Reading an Interface Residue by Residue: A Helical Minibinder on a Vibrio Cytoplasmic Protein

The target is a cytoplasmic protein from Vibrio, and the binder is a helical minibinder of 94 residues. Every structure here, and every change in binding, is computed, not measured.

Target sequence: MSLQNIKAHLEASDHNWTIGEIEGGLTITNGDGIPAHLVLTENQMIIETILFKESEIKDVAQFDDLMMQAQKGLPLTSVGKSEIDGTKYYVAFGALSSSSILDNVELELVMLFQNVTEILHSSSDFLRETK

Starting binder sequence: MSFSDLSDEEKEELVREIFEADSIGEFSESALEIIENMTEEEFEEFEDAVDELMEEYGEDDEEVRKRGKYARMYVLLYLLSYKLFPKRAAQRLQ

A model of the two together, with the target as the first chain:
Amino acid sequence: MSLQNIKAHLEASDHNWTIGEIEGGLTITNGDGIPAHLVLTENQMIIETILFKESEIKDVAQFDDLMMQAQKGLPLTSVGKSEIDGTKYYVAFGALSSSSILDNVELELVMLFQNVTEILHSSSDFLRETK
Amino acid sequence: MSFSDLSDEEKEELVREIFEADSIGEFSESALEIIENMTEEEFEEFEDAVDELMEEYGEDDEEVRKRGKYARMYVLLYLLSYKLFPKRAAQRLQ
């Protein structure tokens, strides 16, 4: 499986996704403008959307407990936290075998985009106020 | 072009475009370019402008408050993705 084969398959799909290239991966943006990235390693393919900073959440302990329970209801998507340059972010992601068939990669993205929309809607009441 | 370089009228037009959109896919190319180059300070200025627009539409209205939250979330989601994807990909490759 190569990034070029994945890119060609996704570009040929009926989803109207915009596909870009980054070093070691692809970027995928759906028709609603939601972005994801795909990274292919030796054994694993990760498809991920960065959601928001941990600091945007009013009560992190409460939100983490709720999300740990709720994410089991997100088909093909998990939620985690990642630290980038000292800042923690929530991420929605799927992990696939690097030898997954191309139709499964496509399905993972479809489900990720749908789940990201659901997460953003359900998380809005947990975000801290700007003022 | 950055958000802070815009005139007050241009800032208001941009904020209204984003506030009234139903998705990031409705944002113009010029809006996306400005968003991807925003600093933290410019994002805070954007948030203040969203709050001012909410007052204009009636901030007691549930739909208006919902749109204000979504405007911030969509801009932040796009901004973070654009700035962080290369770094995130590099982390996973190591």

The starting design is the first baseline. Its helix 4, from about Lys69 to Leu93, supplies most of the contacts. Near its beginning, binder Met73 and Leu77 lie against target Leu120, on a helix. Further along, binder Leu80, Leu84 and Phe85 cover strand residues, including target Phe52, Ile50 and Pro35. Charged and polar side chains surround this nonpolar strip: binder Lys87 pairs with target Asp85, and binder Arg88 with target Glu48. Elsewhere, binder Glu40 and Asp48 on helix 3 form salt bridges with target Lys53 and Lys131, and the loop at binder Ile24 and Gly25 exchanges backbone hydrogen bonds with target Asp32.

Each mutant below is compared with the baseline of the moment. A mutant that does better becomes the new baseline; otherwise its mutations are dropped.

1. The first mutant carries Tyr74Ala, on binder helix 4. It is predicted to diminish binding, so the starting design remains the baseline. Tyr74 has only a marginal contact with target Leu120, and with alanine the model gives no reliable placement of the binder, so no new contacts can be read. Losing a large aromatic side chain may matter here, but so slight a contact does not really explain the result.

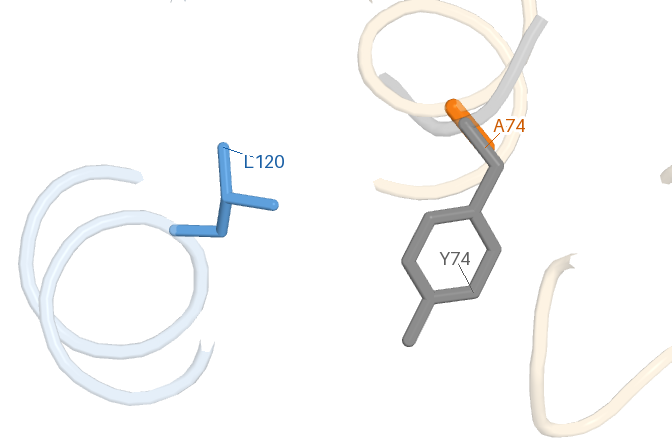
Tyr74Ala, with the old side chain in gray, the new one in orange and target Leu120 in blue. The close-ups each come from a single predicted structure, whose polar contacts are dashed; the discussion ignores those that don't recur across predictions.

2. Next comes Glu47Leu, on binder helix 3. This mutation is also predicted to diminish binding, and it is not kept. Glu47 rests against target Thr130, in a loop that also holds the basic residues Arg128 and Lys131. The leucine mutant has no dependable modelled pose. A plausible reason is that leucine removes a negative charge from a positively charged neighborhood.

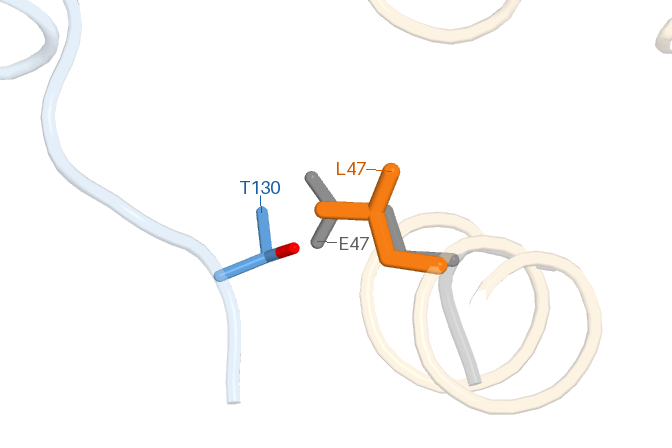
Glu47Leu on binder helix 3, shown with target Thr130.

3. In this mutant, Glu40Asp shortens an acidic side chain on binder helix 3. It is predicted to boost binding, and Asp40 enters the baseline. Glutamate and aspartate both form a salt bridge with target Lys53, so the kind of contact is unchanged. The shorter acid may simply suit the spacing better, though the contacts alone do not show why.

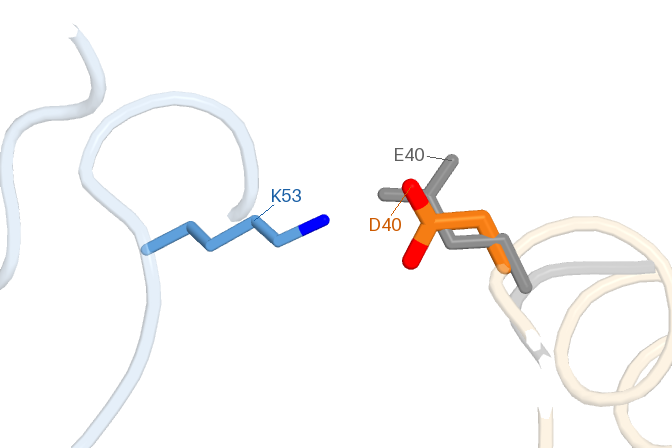
Glu40Asp on binder helix 3, shown with target Lys53.

4. Two neighbors on binder helix 4 change together: Leu76His/Leu77Ile. The pair is predicted to diminish binding, and neither mutation is carried forward. Leu76 lies against target Glu56; His76 hydrogen-bonds to Glu56 and touches Lys53. Leu77 covers target Ile34, Pro35 and Leu51, whereas Ile77 reaches only Pro35 and Thr49. Binder Glu47 also loses a salt bridge with target Arg128. The reduced nonpolar contact at position 77 may contribute, but the two mutations cannot be separated.

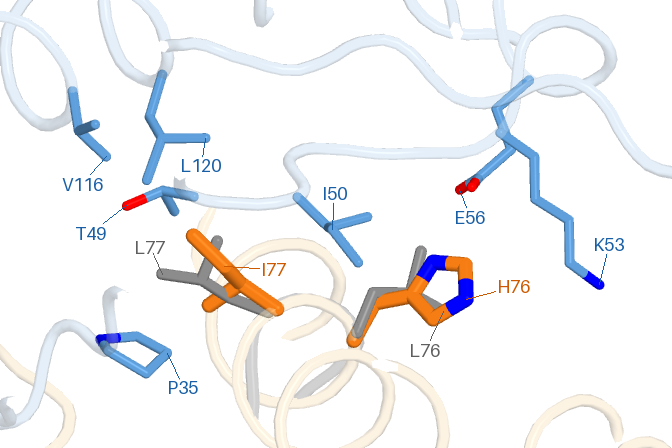
Leu76His/Leu77Ile on binder helix 4, shown with target Pro35, Thr49, Ile50, Lys53, Glu56, Val116 and Leu120.

5. Phe85Lys places a charged side chain in the middle of binder helix 4. It is predicted to diminish binding strongly, and the baseline stands. Phe85 packs against target Thr27, Pro35, Ala36, His37 and Ile50. With lysine, the modelled complex is too uncertain to yield contacts. The likely difficulty is a positive charge set among largely nonpolar neighbors.

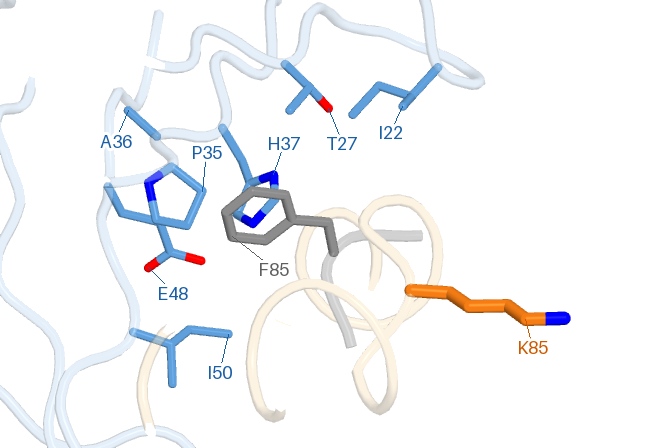
Phe85Lys on binder helix 4, shown with target Ile22, Thr27, Pro35, Ala36, His37, Glu48 and Ile50.

6. Ala89Ile enlarges a small side chain on binder helix 4. The mutant is predicted to boost binding, so Ile89 joins Asp40 in the baseline. Alanine makes only light contact with target Ile22, Glu23, His37 and Val39. Isoleucine packs properly against Ile22, Gly24, His37 and Val39, while binder Phe85 gives up its contact with Thr27. The extra nonpolar surface probably suits Ile22 and Val39.

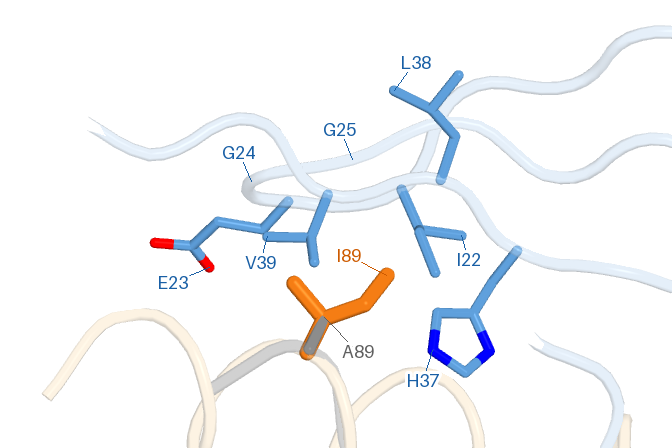
Ala89Ile on binder helix 4, shown with target Ile22, Glu23, Gly24, Gly25, His37, Leu38 and Val39.

7. The same position changes again, this time as Ile89Gln. Binding is predicted to diminish strongly, and Ile89 stays. Glutamine does gain side-chain hydrogen bonds to the backbone of target Glu23 and Gly24, and it still touches Val39, but its packing on Ile22 and His37 disappears. Nearby, binder Phe85 loses Pro35 and Arg88 loses His37. Here the new polar contacts do not seem to repay the lost nonpolar ones.

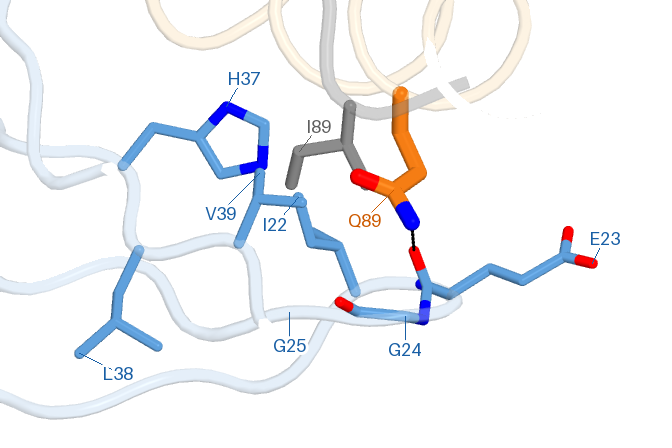
Ile89Gln on binder helix 4, shown with target Ile22, Glu23, Gly24, Gly25, His37, Leu38 and Val39.

8. Gln91Leu replaces a polar side chain near the end of binder helix 4. This mutation is predicted to diminish binding by a large margin, and it is discarded. The glutamine side chain hydrogen-bonds to the backbone of target Glu83. The leucine mutant has no trustworthy pose, but a leucine side chain cannot form a hydrogen bond, which offers a simple possible reason.

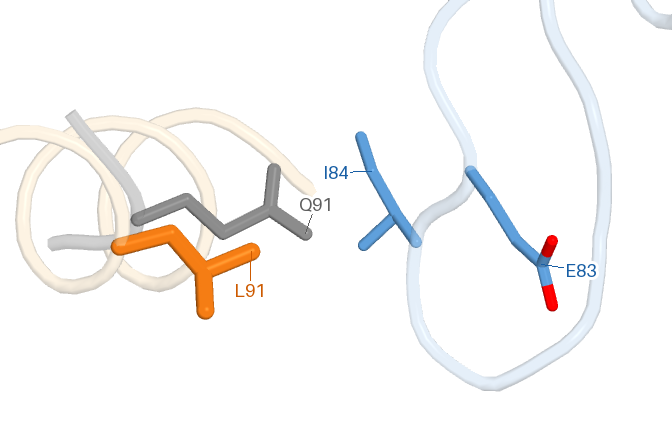
Gln91Leu on binder helix 4, shown with target Glu83 and Ile84.

9. Leu84Arg brings a long, charged side chain to binder helix 4. It too is predicted to diminish binding greatly, leaving the baseline as it was. Leu84 packs on target Ile50, Ile84 and Tyr89. The model finds no convincing arrangement for arginine. A positive charge is probably a poor match for this nonpolar and aromatic cluster.

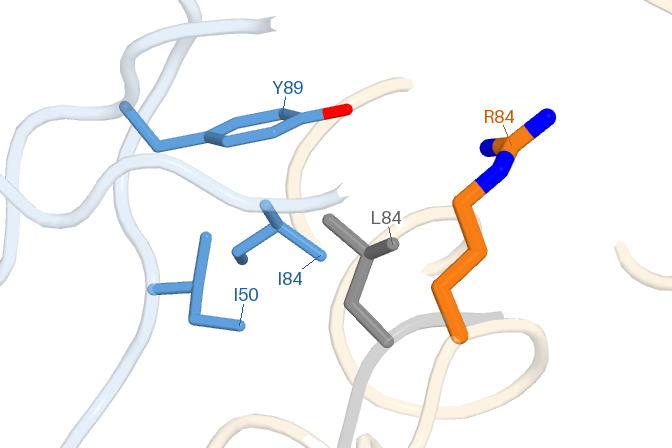
Leu84Arg on binder helix 4, shown with target Ile50, Ile84 and Tyr89.

10. A second adjacent pair on binder helix 4 is Arg72Glu/Met73Ile. Together these are predicted to diminish binding strongly, and both are dropped. Arg72 packs on target Thr130, but Glu72 makes no lasting contact. Met73 covers target Phe52, Leu120, Ser124 and Leu127, while Ile73 keeps only Leu120. Binder Asp51 and Lys69 also lose hydrogen bonds to the target. The shrunken contact may explain the drop, though the share due to each mutation is unknown.

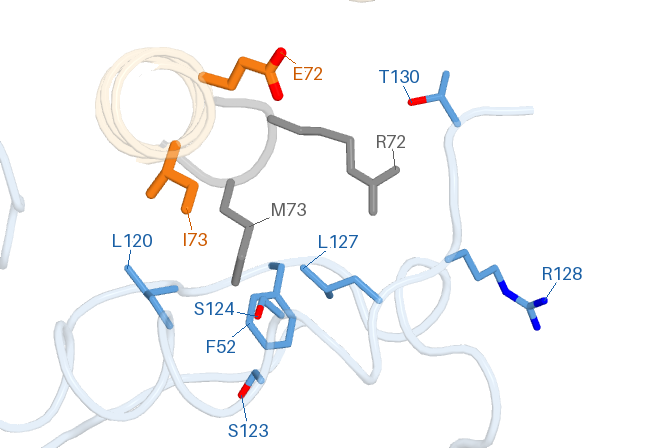
Arg72Glu/Met73Ile on binder helix 4, shown with target Phe52, Leu120, Ser123, Ser124, Leu127, Arg128 and Thr130.

11. Leu77Val trims one nonpolar side chain on binder helix 4. It is predicted to boost binding strongly, and Val77 joins the baseline. Leucine contacts target Ile34, Pro35 and Leu51; valine keeps Pro35 and Leu51 and adds Leu120. Elsewhere, binder Arg72 gains a salt bridge with target Glu56, while Lys69 exchanges a hydrogen bond to the Ser124 backbone for packing on Leu127. A smaller nonpolar side chain may let the surroundings fit together better.

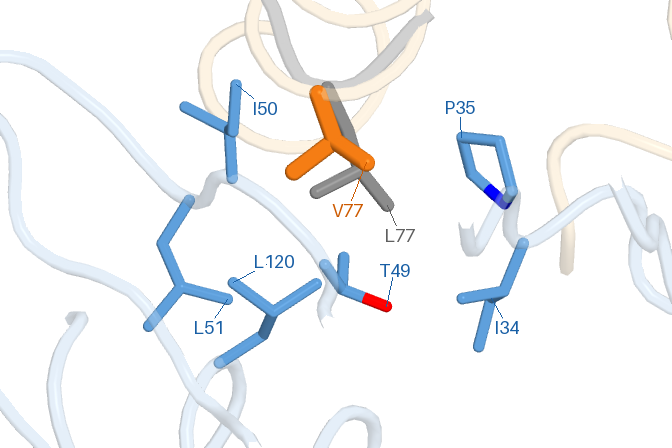
Leu77Val on binder helix 4, shown with target Ile34, Pro35, Thr49, Ile50, Leu51 and Leu120.

12. Leu80Tyr adds an aromatic ring and a hydroxyl group on binder helix 4. Predicted binding is essentially unchanged, so the mutation is not adopted. Tyr80 keeps leucine's contacts with target Ile50, Phe52 and Tyr89, adds packing on Lys53 and Glu56, and hydrogen-bonds to Glu56. At the same time, binder Arg72 loses its salt bridge with that same Glu56. Gain and loss may roughly cancel.

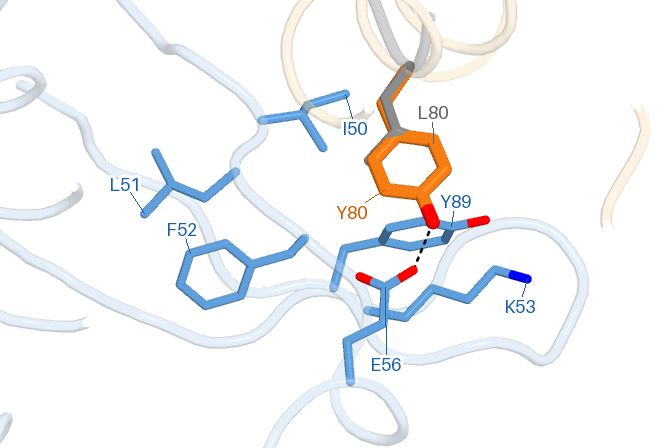
Leu80Tyr on binder helix 4, shown with target Ile50, Leu51, Phe52, Lys53, Glu56 and Tyr89.

13. At the start of binder helix 4, Lys69Phe exchanges a positive charge for an aromatic ring. The mutant is predicted to diminish binding severely, and Lys69 remains. Lysine packs on target Ser124 and Leu127 and forms a salt bridge with Asp125. No secure pose emerges with phenylalanine, which cannot replace that charge pairing; this is one probable cause.

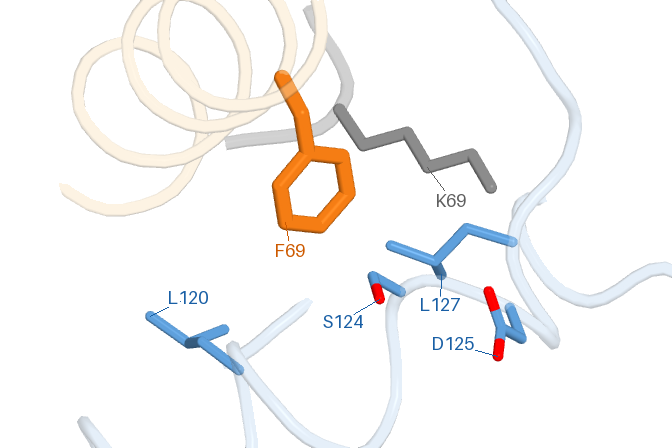
Lys69Phe on binder helix 4, shown with target Leu120, Ser124, Asp125 and Leu127.

14. Asp40Pro returns to the acidic position on binder helix 3. Predicted binding diminishes sharply, and Asp40 is retained. The salt bridge with target Lys53 vanishes, and proline finds no stable partner. Other contacts go as well, among them binder Glu47 with target Arg128 and binder Tyr74 with target Leu120. Proline has no charge to offer Lys53, which probably accounts for part of the loss.

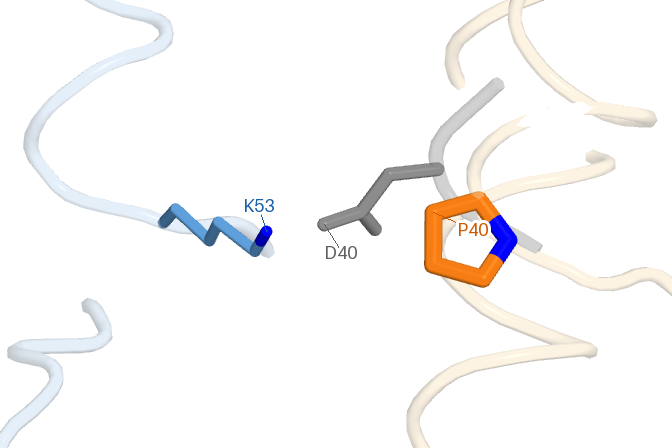
Asp40Pro on binder helix 3, shown with target Lys53.

15. Leu76Phe tests a larger nonpolar side chain on binder helix 4. It is predicted to diminish binding by a wide margin, so the baseline keeps Leu76. The contact moves from target Glu56 to Phe52, which binder Met73 now touches too. Binder Arg72 loses Leu127, yet Arg65 gains a salt bridge with Glu129. The added bulk may be hard to accommodate, but these contacts do not account for so large a drop.

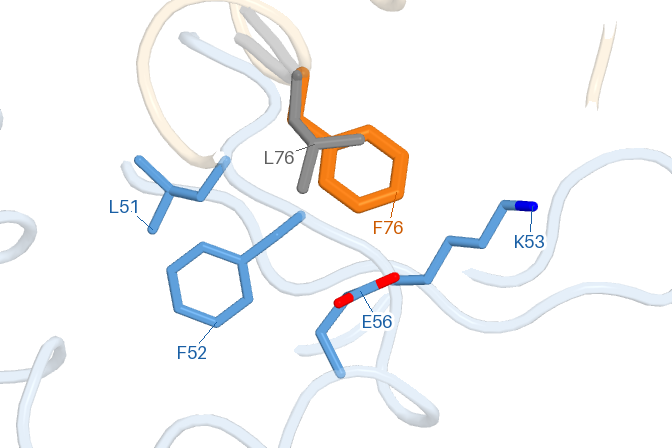
Leu76Phe on binder helix 4, shown with target Leu51, Phe52, Lys53 and Glu56.

16. Met73Leu/Phe85Ala changes two separated positions on binder helix 4. The combination is predicted to boost binding, and both mutations enter the baseline. Leu73 keeps methionine's contacts with target Leu120, Ser124 and Leu127 and adds Phe52. Ala85 keeps only His37, giving up Pro35, Ala36 and Ile50. The fuller packing at position 73 may help, but nothing here isolates it from the change at position 85.

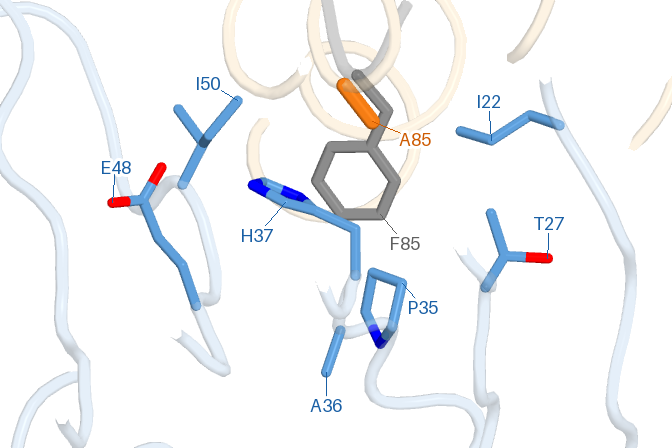
Phe85Ala on binder helix 4, shown with target Ile22, Thr27, Pro35, Ala36, His37, Glu48 and Ile50.

17. Ile24His lies in the binder loop that meets target Asp32. Binding is predicted to diminish strongly, and the loop keeps its isoleucine. In the baseline, the backbones of binder Ile24 and Gly25 hydrogen-bond with that of Asp32, and the Ile24 side chain packs on Gly33. His24 touches Asp32 and Ile34 instead; both backbone hydrogen bonds are gone, as is the salt bridge from binder Asp40 to Lys53. The more polar side chain seems to suit this loop pairing poorly.

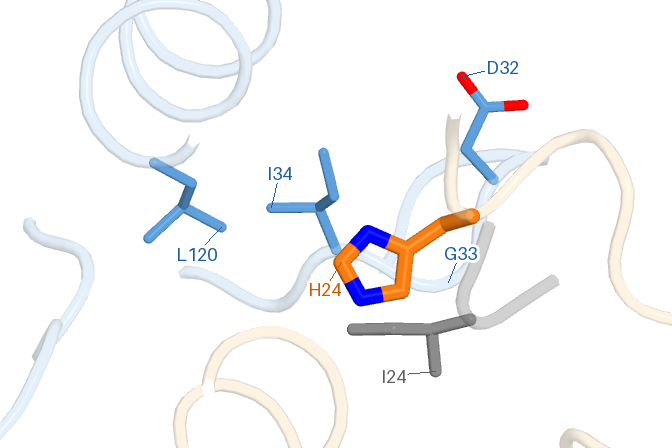
Ile24His in the binder loop, shown with target Asp32, Gly33, Ile34 and Leu120.

18. Leu84Phe/Leu93Asp alters two positions toward the end of binder helix 4. Together they are predicted to diminish binding greatly, and neither is kept. Phe84 still packs on target Ile84 and Tyr89, just as leucine does. Leu93 packs on target Gly24 and Val39, whereas Asp93 holds no steady contact. A charge beside Val39 is a reasonable suspect, but the pair does not prove it.

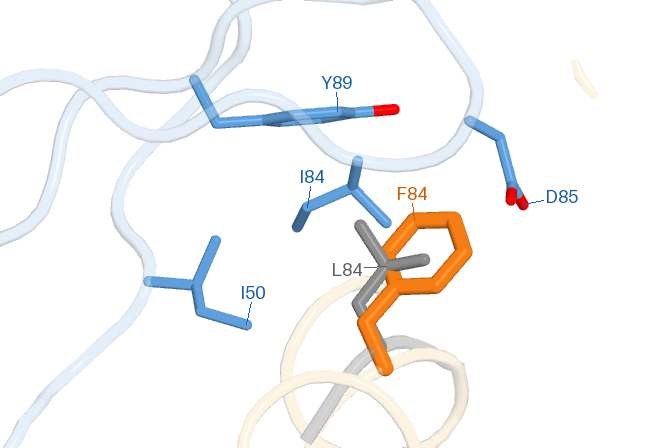
Leu84Phe on binder helix 4, shown with target Ile50, Ile84, Asp85 and Tyr89.

The overall best design is therefore the baseline reached with Met73Leu/Phe85Ala. It differs from the starting design by Glu40Asp, Met73Leu, Leu77Val, Phe85Ala and Ala89Ile, and is predicted to bind far more strongly, with a confidently modelled interface.

Final binder sequence: MSFSDLSDEEKEELVREIFEADSIGEFSESALEIIENMTDEEFEEFEDAVDELMEEYGEDDEEVRKRGKYARLYVLVYLLSYKLAPKRIAQRLQ

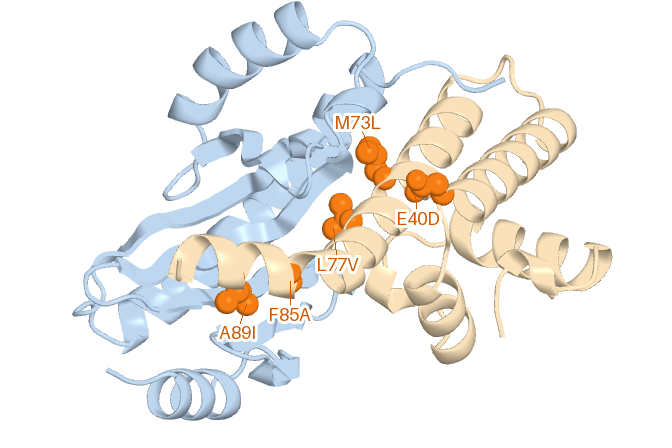
The whole final complex, with the target in pale blue, the binder in pale orange and the side chains that differ from the start as orange spheres.

What does this target want from a binder? The predictions favor a nonpolar strip along helix 4, with side chains of fitted size. Position 89 favors isoleucine over both alanine and glutamine, against target Ile22 and Val39. Position 77 favors valine over leucine; isoleucine there was tried only alongside His76. Position 80 accepts leucine or tyrosine about equally. Position 76 favors leucine over phenylalanine, so more bulk is not always better. Leucine at 73 and alanine at 85 do well as a pair, but their separate effects remain unknown.

Around this strip, the predictions favor matched charge and polarity. Position 40 wants an acid facing target Lys53, aspartate more than glutamate. Glu47 is better kept near the basic target loop, and Lys69 near target Ser124, Asp125 and Leu127. Gln91 should keep its polar side chain for the backbone of target Glu83. Ile24 is worth preserving where the binder loop pairs with target Asp32, and Tyr74 is also best left alone, though its contacts explain little.

The main thing to avoid is a charge within the nonpolar strip: lysine at 85 and arginine at 84 both fare very badly in prediction. Aspartate at 93 and glutamate at 72 also look risky, but each was tried only with a second mutation, so those warnings are weaker.